Side-chain substitutions in a nanobody directed against the ribonuclease VapC

The starting design was a 118-residue nanobody (VHH) modelled against bacterial VapC. All structures and effects on binding described here were computational predictions, and none was measured.

Target sequence: MLRAVIDTHALIWYLYGDSRLSLTARNFIEQVAEAGDQLAVSAITLAEMVYLGERERINPQTLERLIAEMASESTLLVEIPLNVAAVLTLKDVPRDIVPELPDRIITATAVSLKLPIITRDRKIQASAISVIW

Starting design: QVQLVESGGGLVQAGGSLRLSCAASGSDYIIPMMGWYRQAPGKQRDFLAVITDRGNTDYADSVKGRFTISRDNAKNTAYLQMNSLKVEDTAVYYCAAPDPDDIVFDYWGQGTQVTVSS

Residues are numbered sequentially along each chain, without an antibody numbering scheme. The binder's CDR3 lay across the target's helical residues H9, I12, W13 and L52 and reached its loop residues R20, R57, I58 and R120. CDR1 and CDR2 met the target around Y16, S19 and R20, with CDR2 extending to Q61 and R65. The binder's framework residues Y37, R45 and F47 rested against the target stretch from E56 to P60. Each trial made a substitution in the best design so far, termed the reference, and was compared with it.

1. For the P98Y variant, binding was predicted to be far worse, and the starting design remained the reference. The binder's P98, in CDR3, had only grazed the target's R20. The variant could not be placed reliably on the target, so its contacts are unknown. Proline restricts the backbone and may have held the loop in shape, or there may have been no room for a tyrosine.

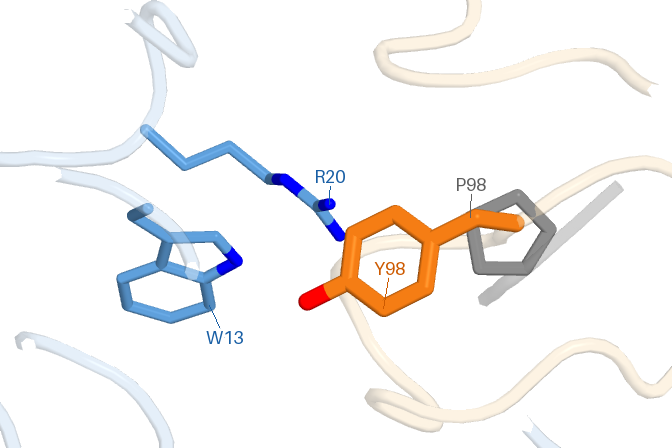
P98Y laid onto the earlier design's pose near target W13 and R20, with the old side chain in gray, the new one in orange and target residues in blue. Only one of the repeated predictions is pictured each time, with dashes for its possible hydrogen bonds; a bond that most other predictions lack is treated as absent in the text.

2. Predicted binding by the D58F variant resembled that of the reference, which was kept. In CDR2, the aspartate had hydrogen-bonded to the target's Y16 and N59, packed against Y16 and formed a salt bridge with R65. Phenylalanine gave up the polar interactions and lay against Y16 and R65. Elsewhere, the binder's I103 gained contact with target L52, while its R45, V50 and N56 lost packing. The ring's nonpolar contact may have roughly offset these losses.

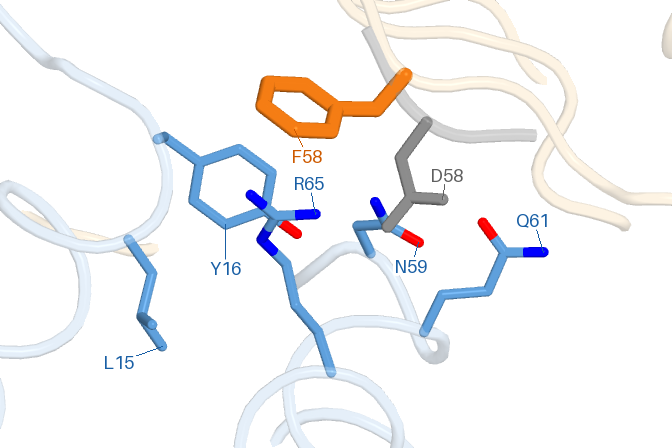
D58F with target Y16, N59, Q61 and R65.

3. Upon Y59N, the modelled complex formed about as readily, and the substitution was not retained. This CDR2 residue hydrogen-bonded to the target's Q61 through its backbone, which asparagine did equally well. The neighbouring binder residue D58 gained a hydrogen bond to Q61, without evident benefit.

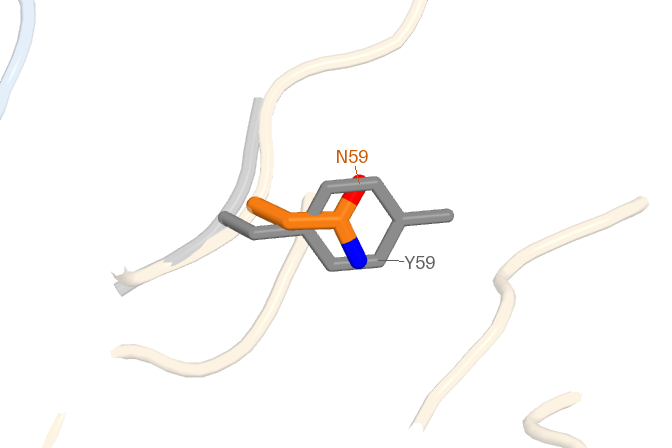
Y59N, with no target residue near enough to be drawn.

4. With F105W in place, the binder was expected to hold the target more tightly, and this variant became the reference. Both CDR3 side chains packed against the target's R57 and I58, and both residues made a backbone-to-backbone hydrogen bond with R57. The binder's V50 and D58 lost interactions with target N59, and its D102 lost a hydrogen bond to target H9. The contacts therefore did not explain the gain, although the larger indole may have covered the target loop more fully.

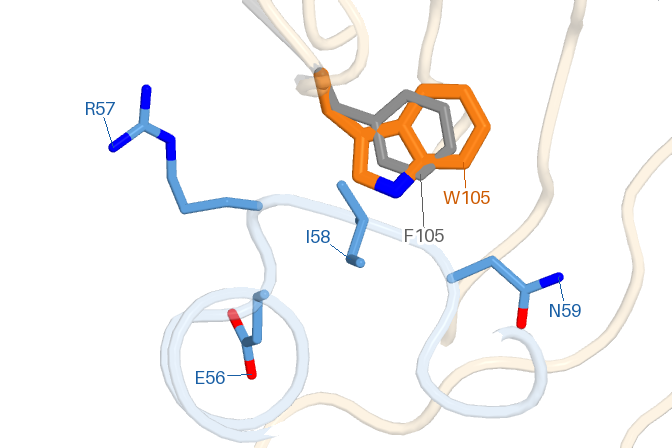
F105W beside target E56, R57, I58 and N59.

5. For the D101E variant, computed binding was essentially unchanged, and aspartate was kept. Either acid at this CDR3 position formed a salt bridge with the target's R120. The extra methylene of glutamate preserved the charge pair but reached no new partner.

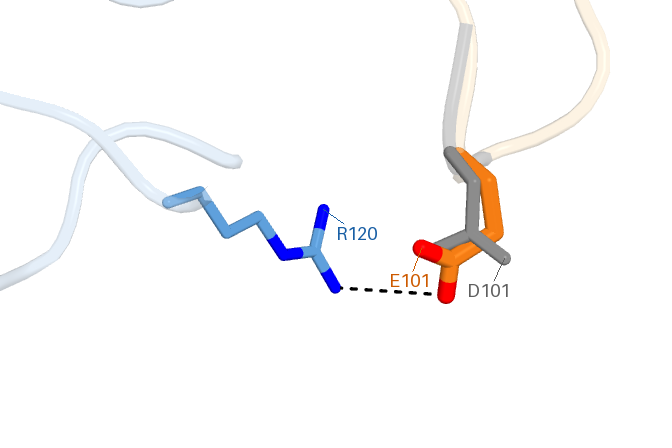
D101E with target R120.

6. Binding by the D53E variant was predicted to match that of the reference, so it was not carried forward. Glutamate, like the original CDR2 aspartate, hydrogen-bonded to the target's S19. This loop serine apparently accepted a carboxylate at either length.

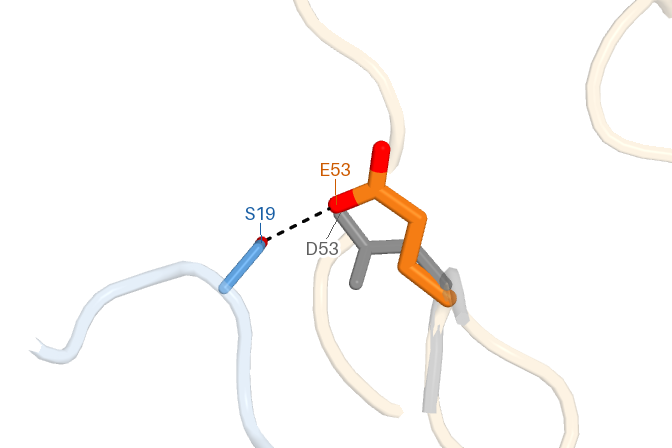
D53E with target S19.

7. Upon Y59A, the complex was predicted to form as readily as before, and the reference stood. The backbone hydrogen bond to the target's Q61 survived removal of the aromatic ring. Together with Y59N, this suggested that the binder's side chain here contributed little to the interface.

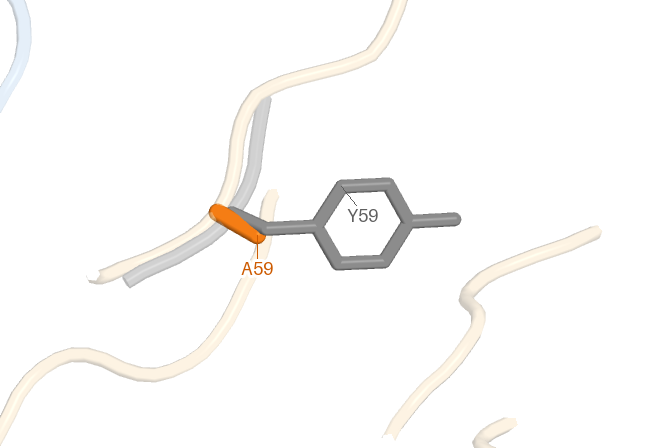
Y59A, with no target residue lying close enough to appear.

8. Carrying P100Y, the binder was modelled as binding more tightly, and the substitution joined F105W in the reference. The CDR3 proline had made backbone hydrogen bonds to the target's R20 and R120. Tyrosine kept the bond to R20 and also packed against that residue, while the bond to R120 disappeared, as did one between the binder's D99 backbone and R20. Aromatic rings pair well with arginine's flat, charged end and aliphatic stem, so the new packing plausibly outweighed the lost bonds.

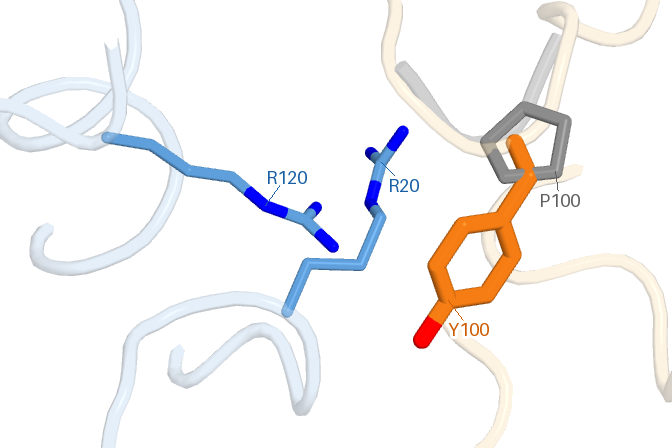
P100Y with target R20 and R120.

9. For the D101Y variant, the predicted interface improved, and tyrosine was carried forward. The aspartate's salt bridge with the target's R120 gave way to packing against the same arginine. An exposed salt bridge competes with water and can be worth little, whereas a ring buries surface. This may explain why tyrosine helped where glutamate had not.

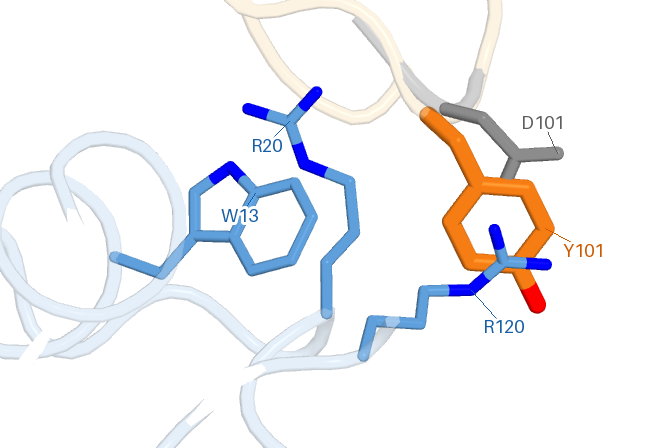
D101Y with target W13, R20 and R120.

10. Computed binding by the D102Q variant was similar to that of the reference, which was left unchanged. By this stage, the CDR3 aspartate engaged the target only through a backbone hydrogen bond to R20, and glutamine preserved it. The binder's I103 gained packing against target I58, but neither this nor removal of the charge made an appreciable difference.

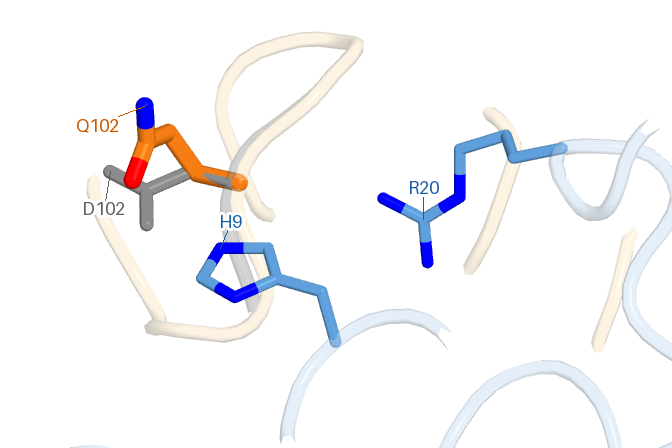
D102Q with target H9 and R20.

11. Upon Y101W, the modelled complex formed more readily, and this variant became the reference. Tyrosine had packed only against the target's R120, whereas tryptophan also reached its W13 and R20. The broader ring system probably succeeded by spanning an aromatic residue and the nearby arginines. Across the variants at this position, aromatic surface appeared to matter more than complementary charge.

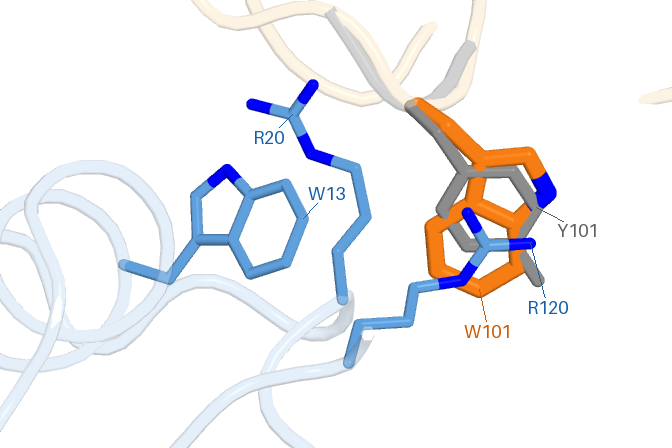
Y101W with target W13, R20 and R120.

12. With V104I introduced, the binder was expected to bind much as before, and valine was kept. The CDR3 valine had packed against the target's L52 and R57, while isoleucine touched only R57. The larger side chain thus found no additional partner, and losing L52 carried no evident cost.

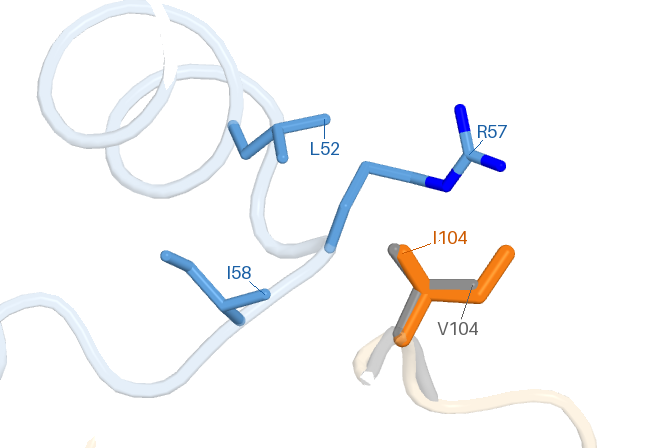
V104I with target L52, R57 and I58.

13. For the D58E variant, binding was predicted to be worse, and the substitution was discarded. Glutamate retained the aspartate's salt bridge with the target's R65 and its packing against Y16 and Q61, but lost the hydrogen bond to Y16. That loss alone was an incomplete explanation, since phenylalanine had also lacked the bond, without penalty, in an earlier background. The longer acid may have left its charge poorly placed, with no ring packing to compensate.

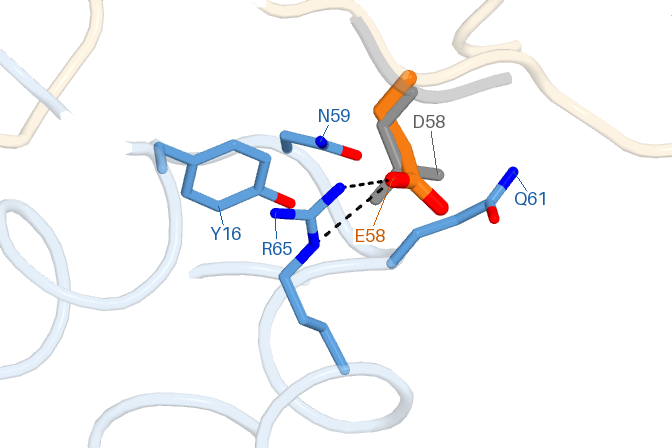
D58E with target Y16, N59, Q61 and R65.

14. Predicted binding by the W105F variant, a return to the original residue, trailed that of the reference, so tryptophan stayed. Phenylalanine kept the backbone hydrogen bond with the target's R57 and the packing against I58, but in this background no longer packed against R57. The result agreed with trial 4 and supported the inference that the larger ring suited this loop better.

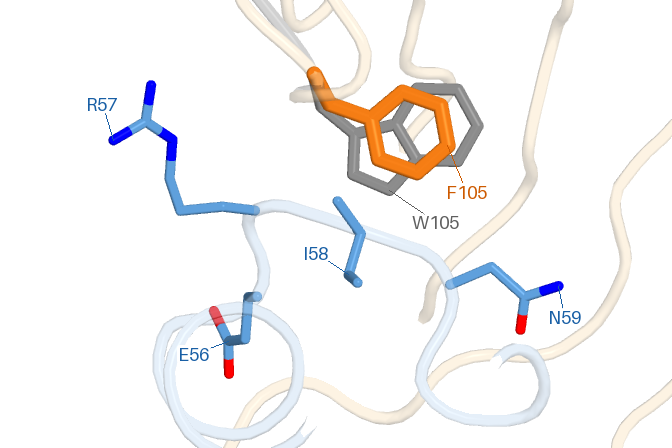
W105F beside target E56, R57, I58 and N59.

15. Upon I103Q, the complex was predicted to form far less readily, and isoleucine was retained. This CDR3 residue had packed against H9, I12 and W13 on a target helix. Glutamine kept H9 and I12 but lost W13, and the binder's D53 came close to the like-charged target D18. Placing a polar amide on a largely hydrophobic patch was the likely main cost.

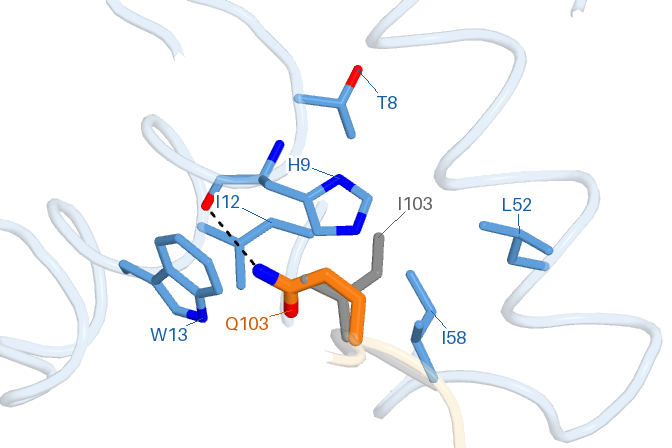
I103Q with target H9, I12, W13, L52 and I58.

The best design overall was the reference established in trial 11, which differed from the start by P100Y/D101W/F105W. It was predicted to bind far better than the starting design, and its interface was modelled with confidence.

Final design: QVQLVESGGGLVQAGGSLRLSCAASGSDYIIPMMGWYRQAPGKQRDFLAVITDRGNTDYADSVKGRFTISRDNAKNTAYLQMNSLKVEDTAVYYCAAPDYWDIVWDYWGQGTQVTVSS

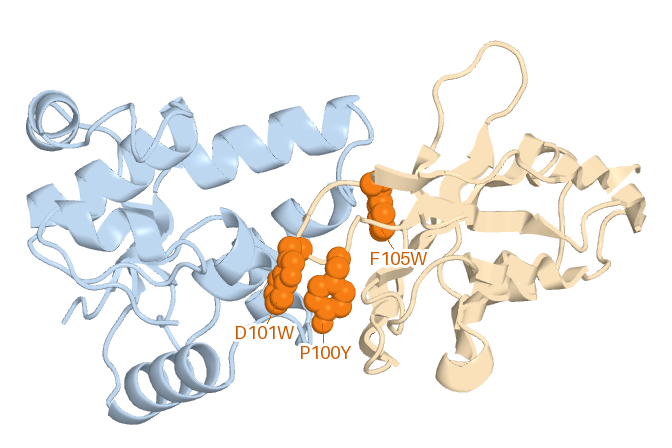
The whole final complex, with the target in pale blue, the binder in pale orange and the side chains that differ from the start as orange spheres.

Taken together, the predictions favored a CDR3 that presented aromatic and hydrophobic surface to VapC, even where the target offered arginines. The preferred binder residues were tyrosine at 100 against target R20, tryptophan at 101 across target W13, R20 and R120, and tryptophan at 105 against target R57 and I58. Binder position 103 called for a nonpolar side chain such as isoleucine on the target's H9, I12 and W13. In CDR2, aspartate at 58 suited the target's Y16 and R65, although phenylalanine did comparably when tried.

Binder positions 59 and 102, which bonded through the backbone, tolerated the replacements tested, and conservative changes at 53 and 104 were neutral. The predictions argued against tyrosine in place of the binder's P98, a polar residue such as glutamine at 103, the longer acid at 58 and the smaller ring at 105.